# Antibody Recognition of a Phosphopantetheine-Binding Protein

Target, a phosphopantetheine-binding protein from Actinomycetes: MEAYPVAGVSWERFAEVLEPYMSRLTGGISRQTELEAAGLDSLSLVELVVVIETEWDVELPLDALNWDTFATAGTLFDAVTGVVARAK

Starting antibody Fv, with heavy (HC) and light (LC) chains each numbered sequentially: VH: EVQLLESGPELVRLGASVKVSCKASGYRSNILVFYWVKQSHGKSLEWIGYIIIFLDYSSYNQKFKGKATLTVDKSSSTAFMHLNSLTSEDSAVYYCARMTFITRKSLTYDYWGQGTSVTVSS VL: DIVMTQAAPSVPVTPGESVSISCRSSKSLKGSRGYYFLYWFLQRPGQSPQLLIYRWSNRASGVPDRFSGSGSGTAFTLRISKVEAEDVGVYYCMQAKHTHLTFGGGTKLDVK

A model of the two together, with the target as the first chain:
Amino acid sequence: MEAYPVAGVSWERFAEVLEPYMSRLTGGISRQTELEAAGLDSLSLVELVVVIETEWDVELPLDALNWDTFATAGTLFDAVTGVVARAK
Amino acid sequence: EVQLLESGPELVRLGASVKVSCKASGYRSNILVFYWVKQSHGKSLEWIGYIIIFLDYSSYNQKFKGKATLTVDKSSSTAFMHLNSLTSEDSAVYYCARMTFITRKSLTYDYWGQGTSVTVSS
Amino acid sequence: DIVMTQAAPSVPVTPGESVSISCRSSKSLKGSRGYYFLYWFLQRPGQSPQLLIYRWSNRASGVPDRFSGSGSGTAFTLRISKVEAEDVGVYYCMQAKHTHLTFGGGTKLDVK
């Protein structure tokens, strides 16, 4: 078998999950997109955690529930893929 | 199953303070946000505010600024509401709740505490 | 603040009949994606409120088909078909368009 393992989280699907919260963003979401500046606020951050956990059937650890993890789309993506990979 | 357990009824004097607790238990027992609601006898529900347990962030209805203070104890998944300078108008049942408003259809839910009756005596 | 008005403080009904409960908002509750941020709660006697309808027309989990929500803009209706004795209580509308949530005054369903 020549394929490498996939974490089960595609960037495209991840960006689709974020899109409803990006109310101030014009154009596409990139890894450098700053989530708070793009429209994520404290209450919608909480809602997004629930959406992510359901979408990928995982539980984000307590130490990931902060604005450092949610700083950019890239930092969040890496946290989510890490959690999903470890759940396998 | 998620449960919210509030502290018991309080009978307090005019001008005193009271602290209502709301402890979360069950699945995901460290509930991420606590909403607080007031219901005076014969009146509608009034939004007090919310507190987000892991962001140390709270937001208040302007009517309750200066009256209510929301805090959390992260280690015990317990939210607190402190009411100061009590008057007869503060006599009410106080609910804590967890609700979703902007979630996909399968994720919409609400969980409420049983209510804490606060009676301010003259 | 968005003022929520339920003009009828109570509505009498006989079990088996249908009833409608109205709610008005002082501003449109329409969000950017076409949803209305209007919610209905039931508070049965001696109980905490419970969510019935979210985003104006969607039944919450476990809510029977006889409950339905409709409306648009600033005018909304909760319909209860074939009312049952367990439906007694006070029905509240609530808006979540803005983070300063506001409730209607409530409509008591007075079941014979």

All structures and outcomes described here are computed predictions, not laboratory measurements.

## 1. HC Arg28Ser and Leu55Val

HC Arg28, in CDR-H1, forms salt bridges with the target's Glu53 and Glu59, while HC Leu55, in CDR-H2, rests against target Ser42. With serine and valine in their places, the modelled interface deteriorates sharply, and no reliable binding mode emerges. Serine has neither the charge nor the reach to pair with the glutamates, a plausible cause, although the shorter valine may contribute.

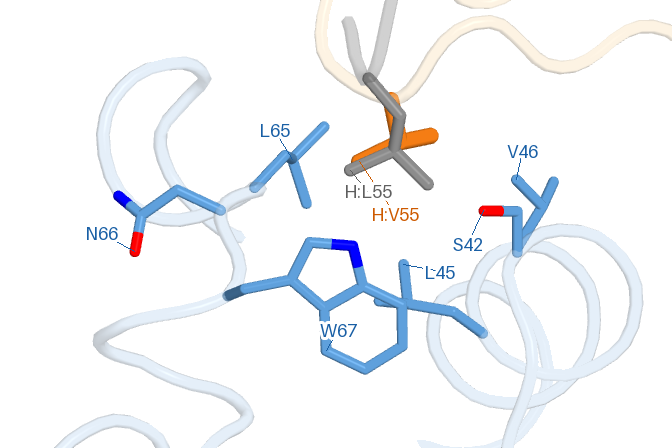
HC Leu55Val near target Ser42, Asn66 and Trp67, with the old side chain gray, the new one orange and target residues blue. In every panel, a dashed line is a polar contact in that particular model; the description keeps to bonds found in a majority of the models.

## 2. LC Arg33Lys

LC Arg33, in CDR-L1, grazes target Glu19 and Pro20. The lysine variant ranks about level with the starting design, which remains the working design. Lysine only brushes Pro20, and exchanging positive side chains at so marginal a contact probably matters little.

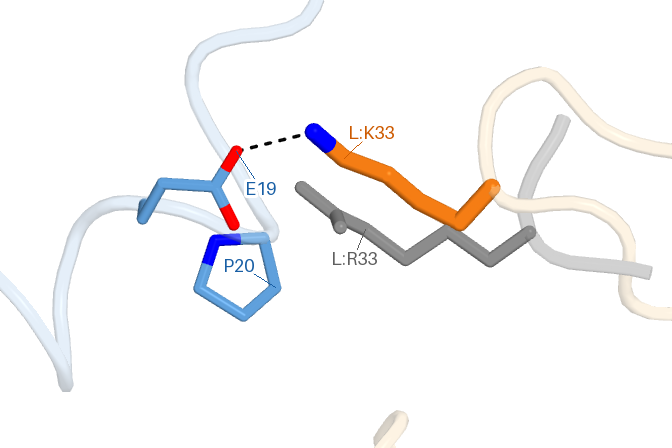
LC Arg33Lys beside target Glu19 and Pro20.

## 3. HC Arg98Leu and Arg104Leu

Two CDR-H3 arginines become leucine: HC Arg98, which lightly contacts target Val50, and HC Arg104, which forms a salt bridge with target Glu55. The design ranks lower and cannot be placed on the target with confidence. Removing positive charge opposite an acidic surface is a likely cost, but the two effects cannot be separated.

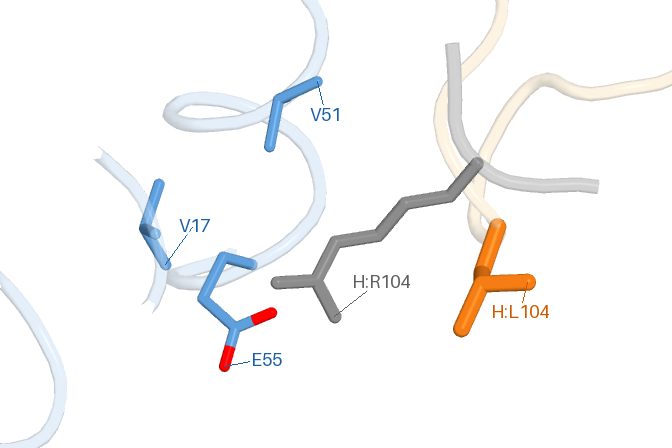
HC Arg104Leu, overlaid on the earlier design's pose, with target Val17, Val51 and Glu55.

## 4. HC Leu107Pro and Tyr109Arg

Further along CDR-H3, HC Leu107 lies against target Val51 and Thr54, and HC Tyr109 skims Val50. Introducing proline and arginine makes the modelled interface deteriorate, leaving the docking uncertain. Proline restricts the backbone and may distort the loop, while arginine may be a poor neighbour for a nonpolar valine.

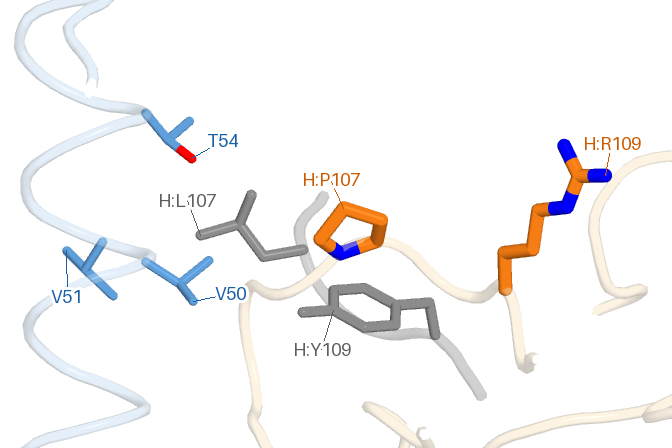
HC Leu107Pro and Tyr109Arg near target Val50, Val51 and Thr54.

## 5. HC Tyr50Val and Tyr57Leu

In CDR-H2, HC Tyr50 contacts target Leu43 and HC Tyr57 contacts Ser42. Replacing both with smaller aliphatic residues gives a design that ranks lower, with no dependable placement. Valine may fall short of Leu43, and leucine offers nothing polar to the serine hydroxyl.

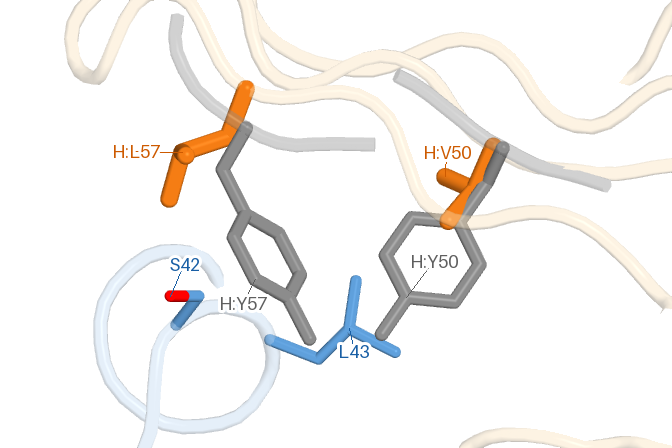
HC Tyr50Val and Tyr57Leu with target Ser42 and Leu43.

## 6. HC Ile52Thr and Phe101Asn

HC Ile52, in CDR-H2, sits against target Ser42 and Val46, whereas HC Phe101, in CDR-H3, has only a glancing contact with Glu47. When both become small and polar, the design ranks far lower and its binding mode is unresolved. Both mutations remove hydrophobic surface, which the exposed Val46 region probably needs from a partner.

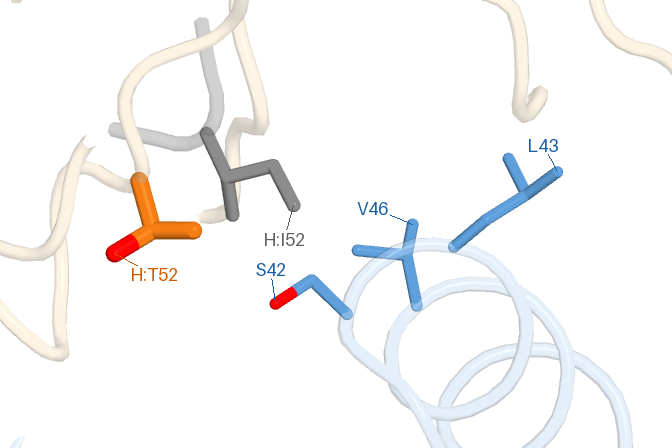
HC Ile52Thr facing target Ser42, Leu43 and Val46.

## 7. HC Ile52Lys and Arg104Val

Here lysine replaces HC Ile52, the partner of target Ser42 and Val46, and valine replaces HC Arg104, the partner of Glu55. The modelled interface deteriorates severely, and no convincing complex forms. Burying a charge against valine is costly, and the salt bridge is no longer possible. The result agrees with designs 3 and 6, though neither position has been changed alone.

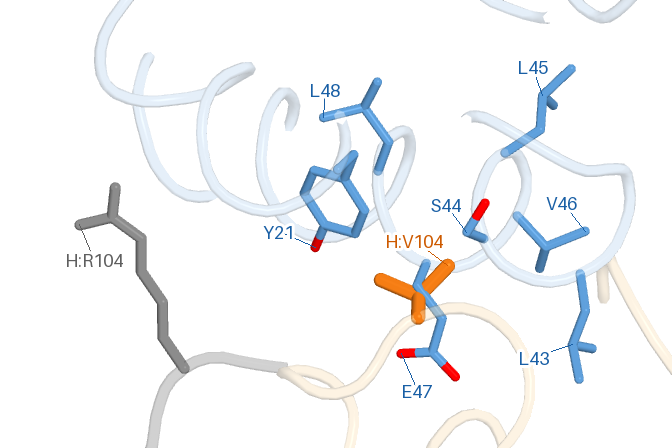
HC Arg104Val, overlaid on the earlier design's pose, with target residues including Tyr21, Val46 and Glu47.

## 8. HC Thr100Val

HC Thr100, in CDR-H3, lies against target Glu47. Valine, of similar shape but without the hydroxyl, leaves the ranking essentially unchanged and is not adopted. It trades the Glu47 contact for a faint one with Val50, suggesting that the hydroxyl contributes little.

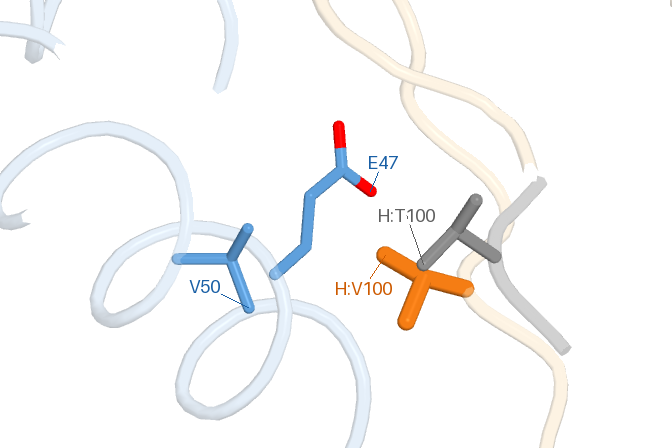
HC Thr100Val with target Glu47 and Val50.

## 9. HC Tyr35Ser and Phe54Asp

HC Tyr35, in CDR-H1, just reaches target Leu43, and HC Phe54, in CDR-H2, nestles against Leu62 and Leu65. With serine and aspartate substituted, the design ranks much lower and finds no well-defined position on the target. A carboxylate among leucines would shed water without gaining a partner, and the loss of the tyrosine ring may add to the damage.

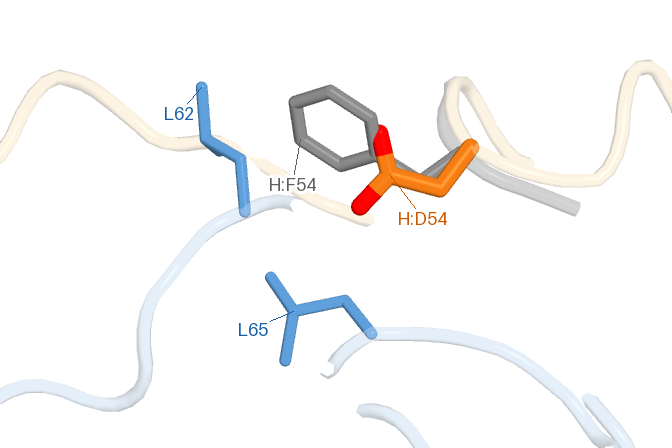
HC Phe54Asp, overlaid on the earlier design's pose, with target Leu62 and Leu65.

## 10. HC Asn30Val and Phe54Ile

HC Asn30, in CDR-H1, grazes target Leu62, and HC Phe54 covers both Leu62 and Leu65. Changing them to valine and isoleucine leaves the modelled interface about as good as before, so the starting design stays. Val30 now meets Leu62 and Ile54 meets Leu65. The pair seems to share the phenylalanine's job, which suggests that nonpolar coverage matters more here than an aromatic ring.

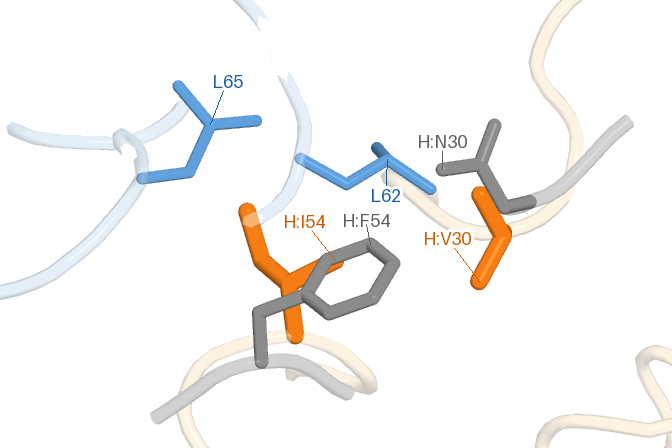
HC Asn30Val and Phe54Ile with target Leu62 and Leu65.

## 11. HC Tyr57Glu

HC Tyr57, whose ring leans on target Ser42, becomes glutamate. The modelled interface improves, and this becomes the working design. Glu57 forms a hydrogen bond with Ser42, and because the mutation stands alone, the gain belongs to it. A hydrogen-bond acceptor apparently suits this serine better than a ring does, even on a target rich in acidic residues.

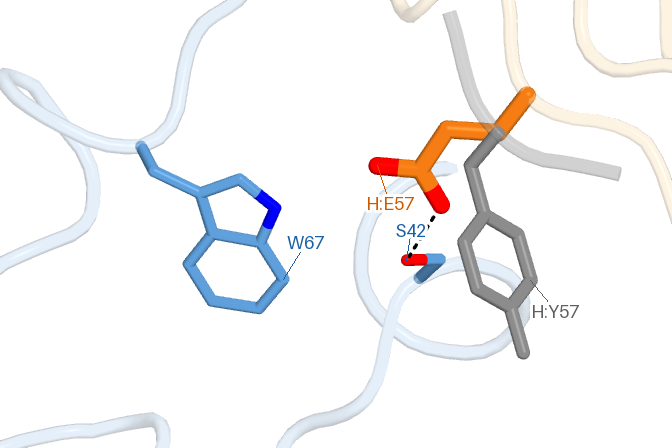
HC Tyr57Glu with target Ser42 and Trp67.

## 12. HC Leu55Pro

Proline replaces HC Leu55, another neighbour of target Ser42. This variant ranks lower than the working design. Pro55 contacts Ser42, Leu45 and Trp67, HC Phe54 picks up Asn66 and Trp67, and HC Ile102 gains Tyr21, but Phe54 loses Val46. The added contacts do not account for the decline. Proline may reshape CDR-H2 and draw Phe54 away from a more valuable site.

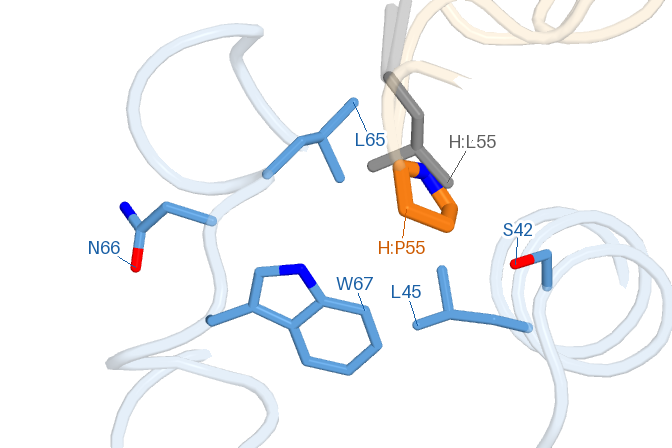
HC Leu55Pro with target Ser42, Leu45, Asn66 and Trp67.

## 13. HC Phe54Tyr and Tyr109Arg

In the working design, HC Phe54 contacts target Leu45, Val46 and Leu65, and HC Tyr109 skims Val50. With tyrosine at 54 and arginine at 109, the modelled interface deteriorates. Tyr54 lies against Leu62 and Leu65 instead, and Arg109 finds no lasting partner. HC Arg28 also loses its packing against Glu59 and its hydrogen bond to the Leu60 backbone. The added hydroxyl may fit the nonpolar patch poorly, but Tyr109Arg also appears in the lower-ranked design 4 and could be responsible.

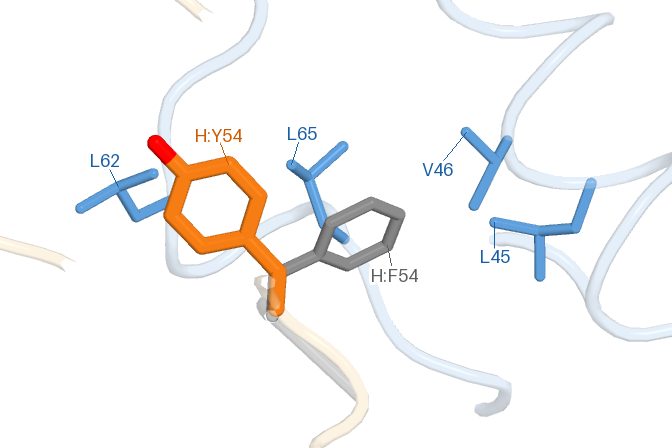
HC Phe54Tyr among target Leu45, Val46, Leu62 and Leu65.

## 14. HC Ile31Arg and Leu107Phe

HC Ile31, in CDR-H1, has only light contacts with target Val46, Val49, Glu53, Leu62 and Leu65, while HC Leu107 rests on Val51 and Thr54. The variant with arginine and phenylalanine ranks higher, and both mutations enter the working design.

Arg31 forms a salt bridge with Glu53 and a hydrogen bond to the Leu60 backbone, whereas Phe107 has no persistent target contact. As the antibody settles into a different position, HC Arg28 gives up its own bond to Leu60, HC Phe101 takes over from Ile102 against Glu47, and HC Arg104 moves away from the like-charged target Arg13. Arg31 offers the likeliest explanation, since its long side chain reaches polar partners at the rim of a nonpolar patch, but Phe107 may assist the repositioning.

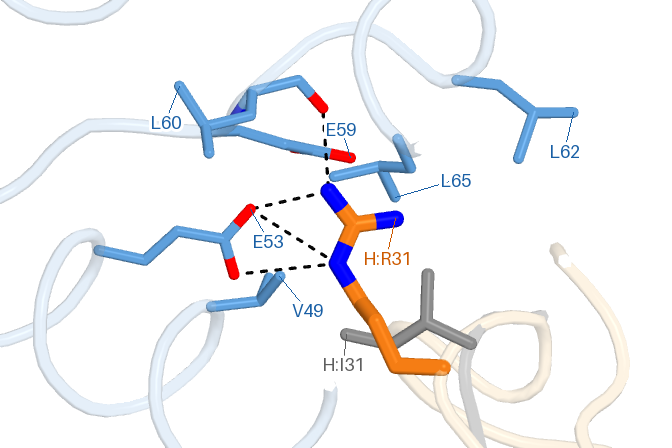
HC Ile31Arg with target Glu53, Leu60, Leu62 and Leu65.

## 15. HC Arg28Asn and Tyr35Phe

HC Arg28 now pairs with target Glu53 and lies along Glu59, and HC Tyr35 just reaches Leu43. Asparagine and phenylalanine at these positions yield a design that ranks lower. Asn28 makes no sustained contact, and although Phe35 sits against Leu43, the antibody moves and HC Ile52 loses that same leucine. As in design 1, a short neutral residue at 28 probably cannot replace the charge pairing, though the second mutation again prevents a firm attribution.

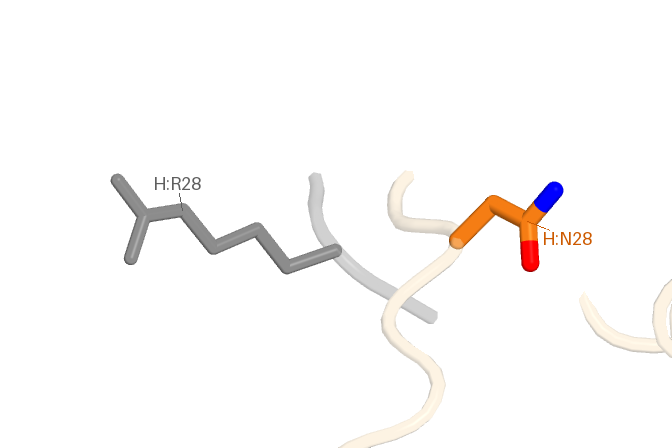
HC Arg28Asn, with the old binder overlaid on the new pose and no target residue near enough to draw.

## 16. HC Thr103Ser and LC Gly31Asp

Neither HC Thr103, in CDR-H3, nor LC Gly31, in CDR-L1, holds a consistent contact with the target in the working design. With serine and aspartate there, the modelled interface improves, and both mutations are kept. Ser103 brushes target Glu47, Asp31 remains without a stable partner, and HC Arg31 gains contact with Leu65. These small changes do not clearly explain the gain, which may come indirectly from loop conformation.

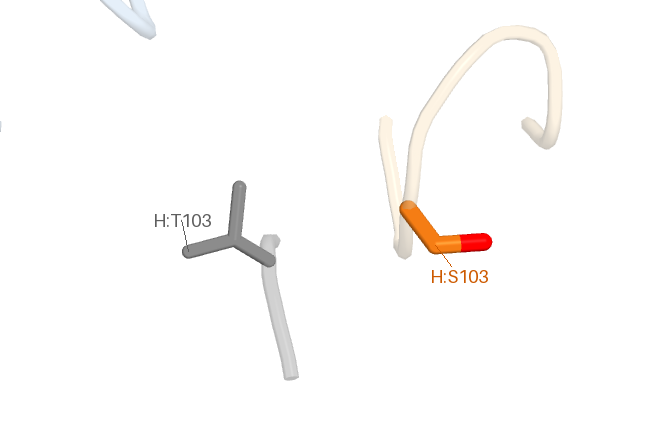
HC Thr103Ser, with the old binder overlaid on the new pose and no target residue near enough to draw.

## What the target asks of a binder

Design 16 is the best overall, carrying HC Ile31Arg, Tyr57Glu, Thr103Ser and Leu107Phe with LC Gly31Asp. It ranks far higher than the starting design, although its predicted interface is only moderately certain.

Final sequence: VH: EVQLLESGPELVRLGASVKVSCKASGYRSNRLVFYWVKQSHGKSLEWIGYIIIFLDESSYNQKFKGKATLTVDKSSSTAFMHLNSLTSEDSAVYYCARMTFISRKSFTYDYWGQGTSVTVSS VL: DIVMTQAAPSVPVTPGESVSISCRSSKSLKDSRGYYFLYWFLQRPGQSPQLLIYRWSNRASGVPDRFSGSGSGTAFTLRISKVEAEDVGVYYCMQAKHTHLTFGGGTKLDVK

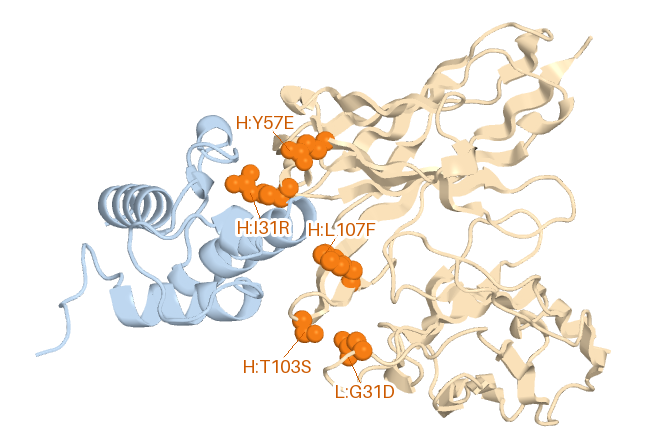
The final complex, with the target pale blue, the antibody pale orange and the side chains that differ from the start as orange spheres.

The predictions favor a hydrophobic centre with polar partners at its edges. HC Val33, Tyr50, Ile52 and Phe54, helped by LC Thr99, cover the target's Leu43, Leu45, Val46 and Leu65, while HC Phe101 lies against Glu47 and Val50. Positions 52 and 54 appear to need sizeable nonpolar side chains, with isoleucine tolerated at 54 when accompanied by HC Val30.

At one edge, the models favor long, positive side chains at HC 28 and 31. Both arginines pair with target Glu53, Arg28 also pairs with Glu59, and they hydrogen-bond to the backbones of Val58 and Leu60, respectively. At the other edge, the preference is for an acceptor at HC 57, where glutamate bonds to target Ser42 and Trp67, beside HC Leu55, which contacts Ser42 and Asn66. In CDR-H3, the Lys105 backbone bonds to target Glu47, and Arg104 ends up against Pro20, so its original salt bridge to Glu55 seems dispensable.

The predictions argue against proline at HC 55. With less certainty, because those mutations came in pairs, they also disfavor polar or charged residues at HC 52 and 54, short neutral ones at 28, aliphatic replacements for Arg104, proline at 107 and arginine at 109.